Editing a nanobody against a Helobdella robusta RRM protein

The target is an RRM domain-containing protein from Helobdella robusta, possibly one domain of it: EVDGRSIWVGNVDYGATLKGMNKHFEQCGLIKSTKILRDKYSGKPKGFAYIEFLDVVSIKLALKLNESLFCGRQIKVTAKRTNIHGLSTTDRKPRGRGIRSRG

The starting nanobody is: QVQLQESGGGSVQAGGSLTLSCAASGYTFSDYVMGWFRQAPGKENEGVAAITSRGGTATYADSVKGRFTISRDNAKDTVYLRMNSLKPEDTAIYYCASGEYLSLDDPSGYYWGQGTQVTVSS

In silico complex, binder last:
């Protein structure tokens, strides 16, 4: 296992959103990316998602959310085994300030 | 209205230390995840550290782990970043951020400070 900063989340309700997933896992630290997988042809959710964190410590925290209730279902959380490579893929990050204002 | 104000930046030589502070106002500080981001000249923003709303869990980028420590004082509505063993590559504008969660892929909903410059010379 080379890049252990990701989890697999199963039994994800079809109505789940990226914001809802991120909120559910907020106690795990800074999230790098969240992907809810969809069937390529139908576009329907596959019932699972991947979440990548900034820090490997977050995996241990995320595993504590195994069988937690999310969108009315008990989700499955396991560590994802990632490919060895990382350096060829540039991580996306938000541009700085001003993304949303309050006033 | 929500305000985040960073302070504590400056210039130091490599190997030196600085502690950044971020004072928050205008909201219930303890309900929010706090974090630090940085942007070096000519580069994209990157996450540096985050600490949970309850203050129990800190997470870090690999590049700063072991050298930087994030903490928060909910009684003072302040988050800190203690930076030790500073390197020239740590030179950047450092931004405090606050949100219900912090995600590099979903920056909506963050409150951001104005930034504070940290310069590390060799």
């Amino acid at each position: 296992e080379v890049d252990g900063r990701s989890i697999w989340v199963g039994n994800v309700d079809y109505g789940a959103t990226l914001k809802g997933m991120n909120k559910h896992f907020e106690q795990c630290g800074l999230i790098k990316s969240t992907k809810i997988l969809r069937d390529k042809y139908s576009g329907k959710p596959k019932g699972f998602a991947y979440i990548e964190f900034l820090d490997v410590v977050s995996i241990k925290l995320a595993l504590k959310l195994n069988e937690s209730l999310f969108c009315g279902r008990q989700i499955k959380v396991t560590a994802k085994r990632t490919n060895i490579h990382g350096l060829s893929t540039t991580d996306r990050k938000p541009r700085g300030r001003g993304i949303r204002s309050r006033g | 209205q929500v305000q985040l104000q960073e302070s504590g930046g400056g210039s130091v030589q490599a190997g030196g230390s600085l502690t950044l502070s971020c004072a928050a106002s205008g909201y219930t500080f303890s309900d929010y995840v706090m974090g630090w981001f940085r942007q070096a000249p000519g580069k994209e923003n990157e996450g540096v550290a985050a600490i949970t709303s309850r203050g129990g869990t800190a997470t870090y980028a690999d590049s700063v782990k072991g050298r930087f420590t994030i903490s928060r004082d909910n009684a003072k509505d302040t988050v800190y970043l203690r930076m030790n063993s500073l390197k020239p590559e740590d030179t950047a504008i450092y931004y405090c951020a606050s949100g219900e969660y912090l995600s590099l892929d979903d920056p909506s909903g963050y409150y951001w400070g104005q930034g504070t410059q940290v310069t590390v010379s060799s």

The site includes the target's helical K19, K23, E26, Q27 and L61, loop residues L30, I31 and D55, and strand residues K32 and S33. The binder's CDR3 loop runs along target I31 and K32, while CDR2 faces Q27, D55 and L61. Numbering is sequential along each chain and follows no antibody scheme.

The structures and binding effects described here, however plausible, are computed predictions rather than measurements. Each step edits the best binder so far, called the parent.

Step 1. What do S103R and D106L do in CDR3, where S103 rests against target I31 and D106 forms a salt bridge with target K19?

Result: Predicted binding is far weaker, with no reliable pose. Losing the charge pair or crowding I31 with arginine could each be responsible.

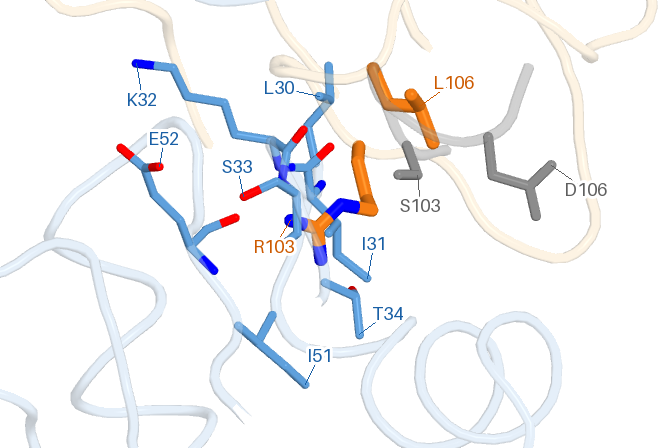
S103R and D106L overlaid on the parent's pose near target I31 and K32, with old side chains gray, new ones orange and target residues blue. In every panel, a dashed line is a polar contact in that particular model; the text counts only contacts that most of the models share.

Step 2. Binder T52 touches target Q27, while D105 pairs its backbone with target K32 and touches target S33. How do T52D and D105S fare?

Result: The pair is expected to hurt binding badly, and the pose is uncertain. Partly burying a new charge at position 52 is one possible cost.

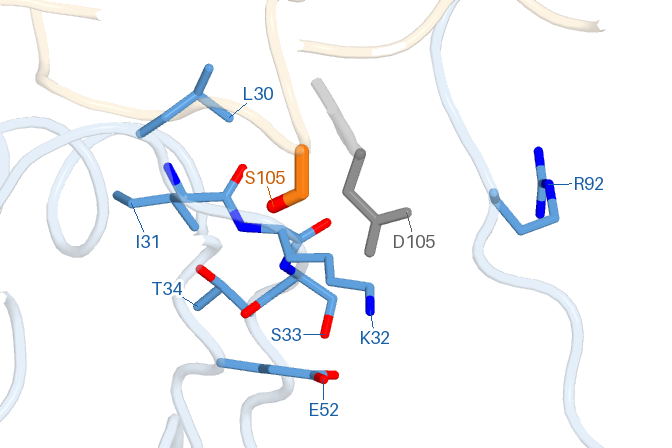
D105S overlaid on the parent's pose beside target K32, S33 and T34.

Step 3. What about V33H, D106T, G109D and Y110D? V33 in CDR1 grazes target E26, D106 pairs with target K19, and G109 and Y110 just reach target R100.

Result: This variant is predicted to bind much more weakly and cannot be placed reliably. The acid at 106 is gone again, but four edits obscure the cause.

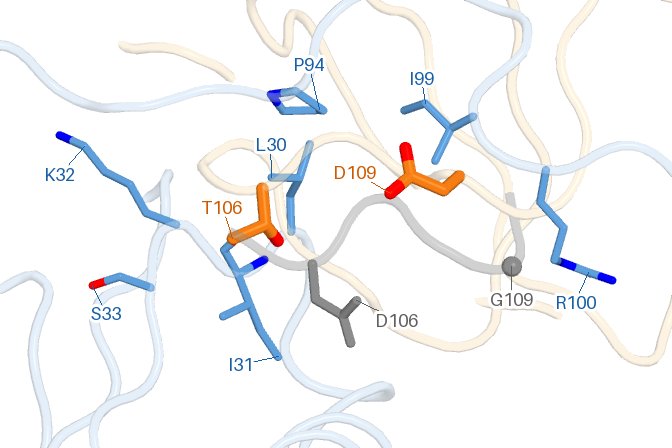
D106T and G109D overlaid on the parent's pose near target K32, I99 and R100.

Step 4. Do the hydrophobic edits V33F and D106I suit the positions that brush target E26 and pair with target K19?

Result: They are predicted to impair binding severely, leaving no dependable pose. All three variants lacking D106 fare poorly, which suggests it matters in this parent, though none isolates it.

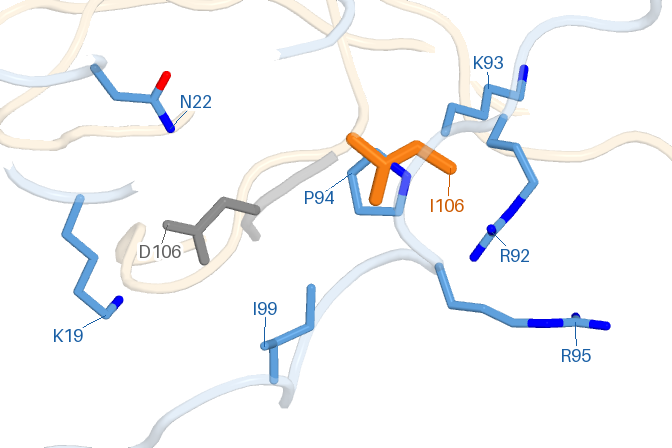
D106I overlaid on the parent's pose near target K19 and N22.

Step 5. G55 in CDR2 has no lasting contact with the target. What does G55L do?

Result: The variant is predicted to bind more tightly and becomes the parent. The pose shifts, and L55 gains a backbone hydrogen bond to target Q27. Replacing flexible glycine may favor a loop shape that presents this backbone.

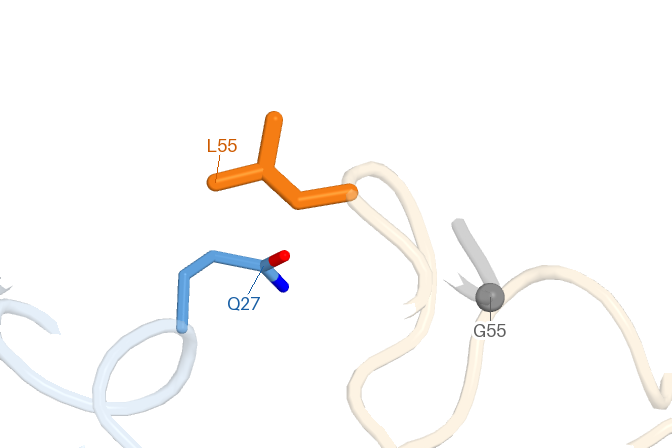
G55L beside target Q27, with the old binder overlaid on the new pose.

Step 6. What follows from R54L, T59I, E100L and L102N? In the parent, R54 hydrogen-bonds to target Q27, T59 touches target D55, E100 skims target K23 and E26, and L102 pairs backbones with target I31.

Result: Predicted binding is much weaker. With no trustworthy pose, contacts cannot show which edit is responsible.

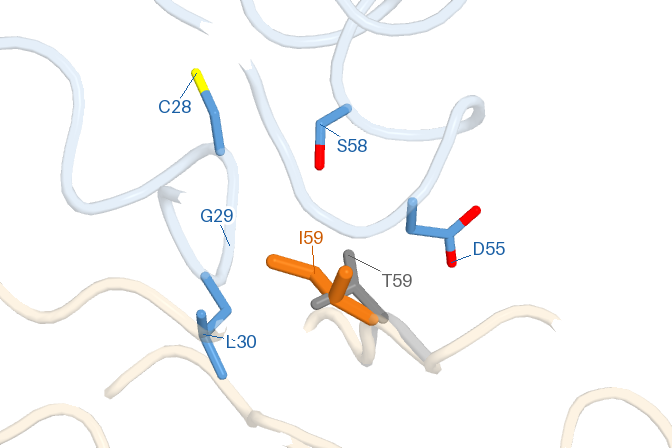
T59I overlaid on the parent's pose near target G29, L30 and D55.

Step 7. How does S103G fare, removing the small side chain that rests on target I31?

Result: This single edit is predicted to be strongly deleterious. G103 hardly reaches I31. Glycine probably also loosens the CDR3 stretch whose backbone bonds to the target on either side.

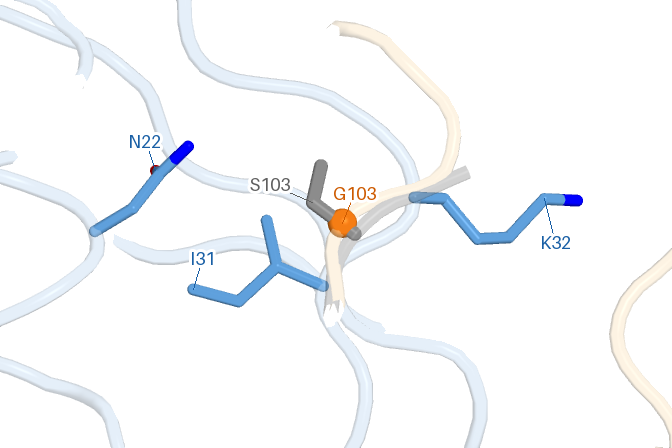
S103G with target N22, I31 and K32.

Step 8. Binder E100 only grazes target K23 and E26, while D105 bonds to the backbones of target K32 and T34 and touches target S33. What do E100D and D105S change?

Result: Together they are predicted to improve binding, and both are carried forward. D100 forms a salt bridge with target K23, perhaps because the shorter acid sits better beside the lysine. S105 keeps the backbone pairing and trades the T34 bond for another to K32. Elsewhere, binder S53 gains a backbone bond to target Q27 and binder A50 leaves target L30. Neither edit can take sole credit, but tolerance of D105S here points to T52D as the problem in step 2.

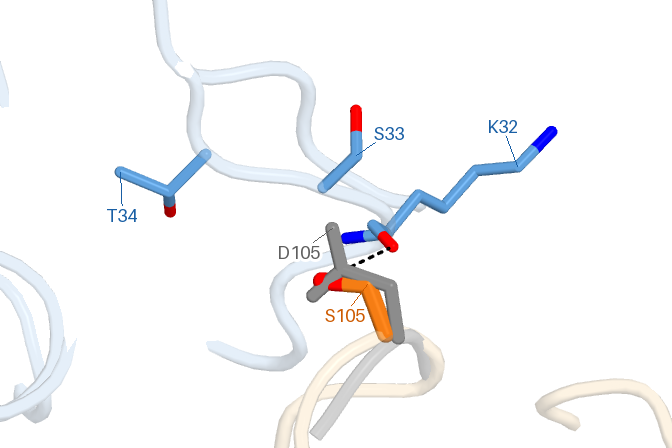
D105S with target K32, S33 and T34.

Step 9. What does T59I do alone, given that this CDR2 threonine lies against target D55 and V57?

Result: The edit is expected to hurt binding greatly, and no reliable pose emerges. Isoleucine is larger and lacks the hydroxyl, so it may fit poorly in a snug spot beside an aspartate. It could also account for step 6.

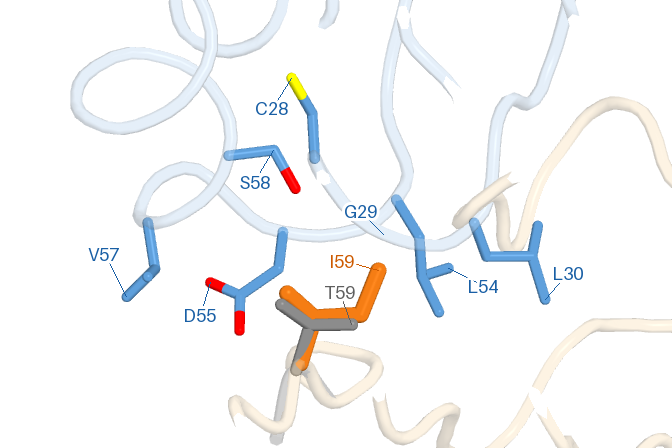
T59I overlaid on the parent's pose near target D55, V57 and S58.

Step 10. How do L55Y, T59I, Y101T and L104D combine? L55 now has no steady contact, T59 meets target D55 and V57, Y101 covers target K19, N22, K23 and E26, and L104 lies along target L30 to K32.

Result: Predicted binding is far weaker and the pose is unresolved. T59I may suffice to explain this, although removing the broad tyrosine ring could add to it.

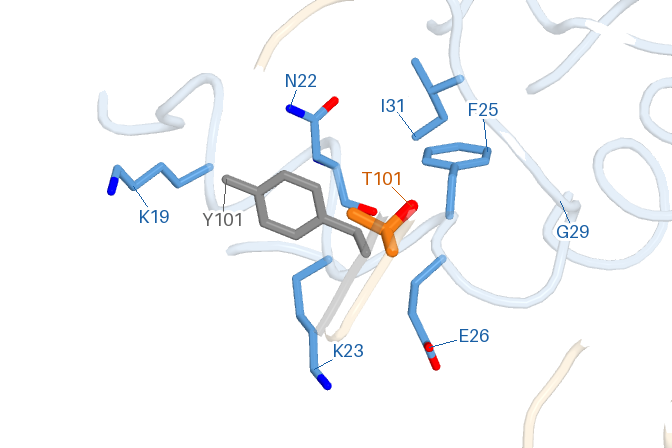
Y101T overlaid on the parent's pose near target K19, N22, K23 and E26.

Step 11. Binder L104 lies against target L30 and K32, and S108 hydrogen-bonds to target K19. What happens with L104R and S108R?

Result: The variant is predicted to bind much more weakly. R104 keeps its backbone bond to target I31 but loses L30, and R108 holds no steady contact. Both arginines sit near target lysines, so repulsion is a likely cause.

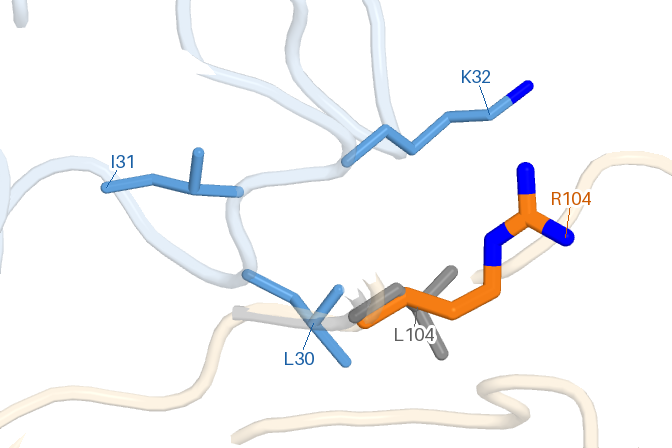
L104R with target L30, I31 and K32.

Step 12. What about T59S, at the contact with target D55 and V57, together with L104K, at the contact with target L30 and K32?

Result: These edits are predicted to impair binding sharply. S59 retains only D55, and K104 only its backbone bond to target I31. Lost packing and a positive charge beside K32 may both contribute.

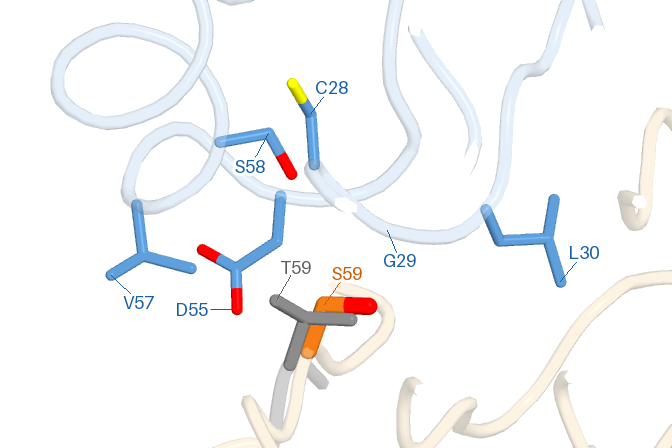
T59S with target D55, V57 and S58.

Step 13. How do R54Y, L55Y, T59K and L104R fare? R54 bonds to target Q27, L55 lacks a steady partner, T59 touches target D55 and V57, and L104 touches target L30 and K32.

Result: The set is predicted to be highly deleterious, with no dependable pose. Earlier steps make the bulk at 59 and the positive charge at 104 plausible causes.

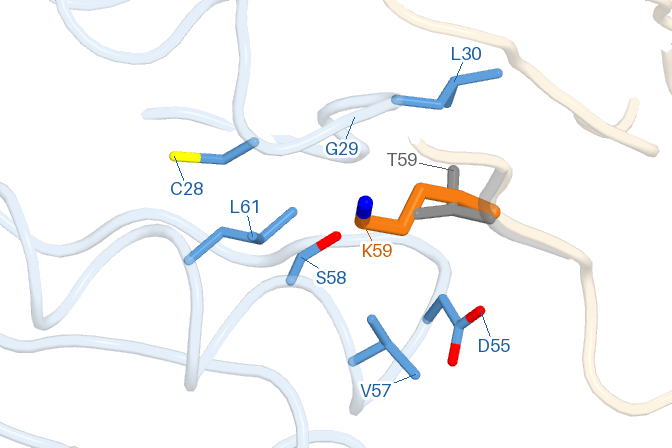
T59K overlaid on the parent's pose near target D55, V57 and L61.

Step 14. What comes of V33S, R54K, T57V and L104E? The old residues touch target E26, Q27, L61, and the L30 and K32 pair, respectively.

Result: Predicted binding is stronger, and all four edits enter the parent. Binder S33 hydrogen-bonds to target E26 and Q27. E104 gives up target L30, which binder A50 regains, and forms a salt bridge with target K32. Binder K54 and V57 keep their predecessors' contacts. A better polar match may explain the gain, but no edit is isolated.

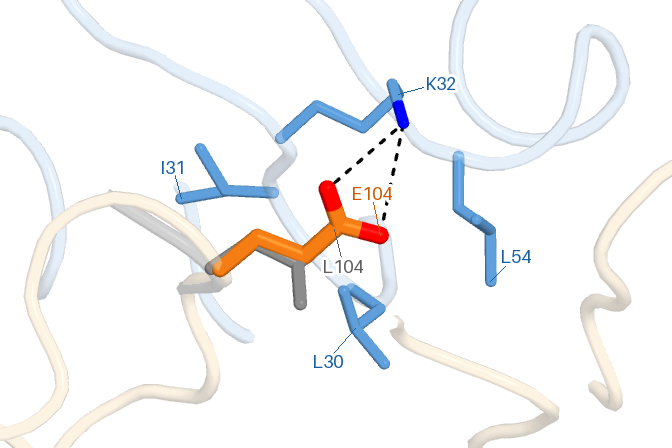
L104E with target L30, I31 and K32.

Step 15. What if S33V, K54R and E104L restore earlier residues alongside L102F? Binder S33 bonds to target E26 and Q27, K54 to target Q27 and E104 to target K32, while L102 touches target L30 and I31.

Result: The combination is expected to hurt binding substantially. V33 loses both hydrogen bonds and L104 loses the salt bridge, although it regains L30 and R54 pairs with target E26. F102 keeps the leucine's contacts. The lost polar bonds, the bulkier ring, or both may be responsible.

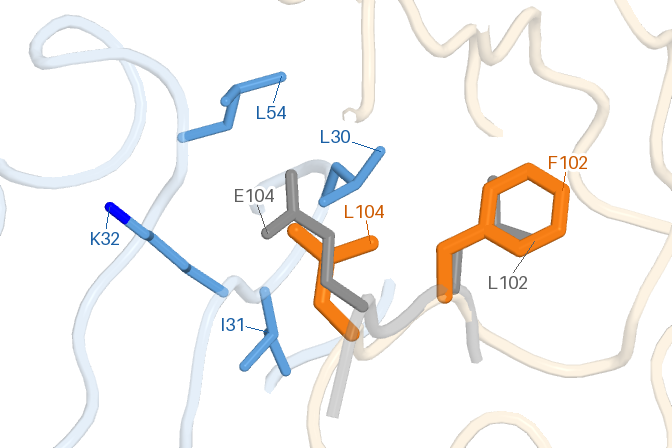
E104L and L102F with target L30, I31 and K32.

Step 16. What do S33G and E104Q do, removing the hydroxyl that bonds to target E26 and Q27 and the charge that pairs with target K32?

Result: They are predicted to be about neutral, and the parent stays. G33 has no steady contact, while Q104 still touches K32 and bonds to the backbone of target I31. The lost bonds therefore seem dispensable. A small residue at 33 and a polar one without positive charge at 104 may matter more.

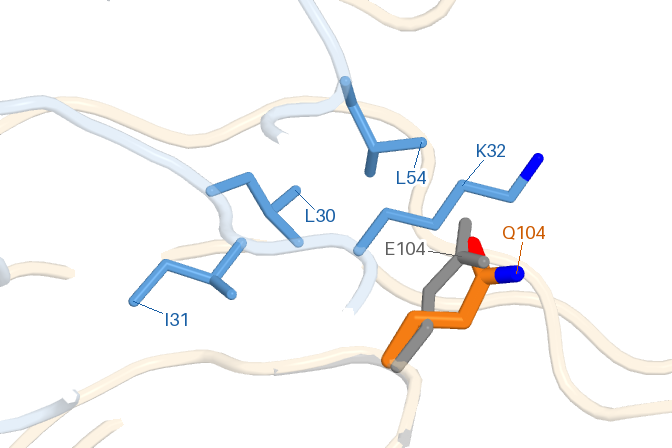
E104Q with target L30, I31 and K32.

The best design comes from step 14. It carries V33S, R54K, G55L, T57V, E100D, L104E and D105S, has a confidently modelled interface, and is predicted to bind far more tightly than the start.

Its sequence is: QVQLQESGGGSVQAGGSLTLSCAASGYTFSDYSMGWFRQAPGKENEGVAAITSKLGVATYADSVKGRFTISRDNAKDTVYLRMNSLKPEDTAIYYCASGDYLSESDPSGYYWGQGTQVTVSS

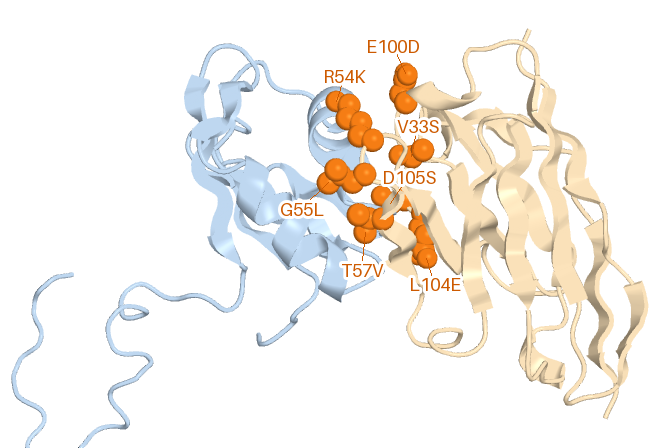
The final complex, with the target pale blue, the binder pale orange and side chains that differ from the start as orange spheres.

What does this target want from a binder? The predictions favor a CDR3 whose backbone at 102, 104 and 105 pairs with target I31 and K32, with serine retained at 103. Around it, acidic or neutral polar side chains suit the target's lysines: D100 faces K23, glutamate or glutamine at 104 faces K32, and S108 meets K19, initially the partner of D106. Binder Y101 covers the helix, while F37, A50 and L102 surround target L30.

In CDR2, the predictions favor residues 52 to 54 against target Q27, leucine over glycine at 55, and threonine at 59 beside target D55. A small residue appears to suit binder position 33. The clearest things to avoid are glycine at 103 and isoleucine at 59. Combined edits also argue, less firmly, against positive charge at 104 or 108, aspartate at 52, and replacing D106.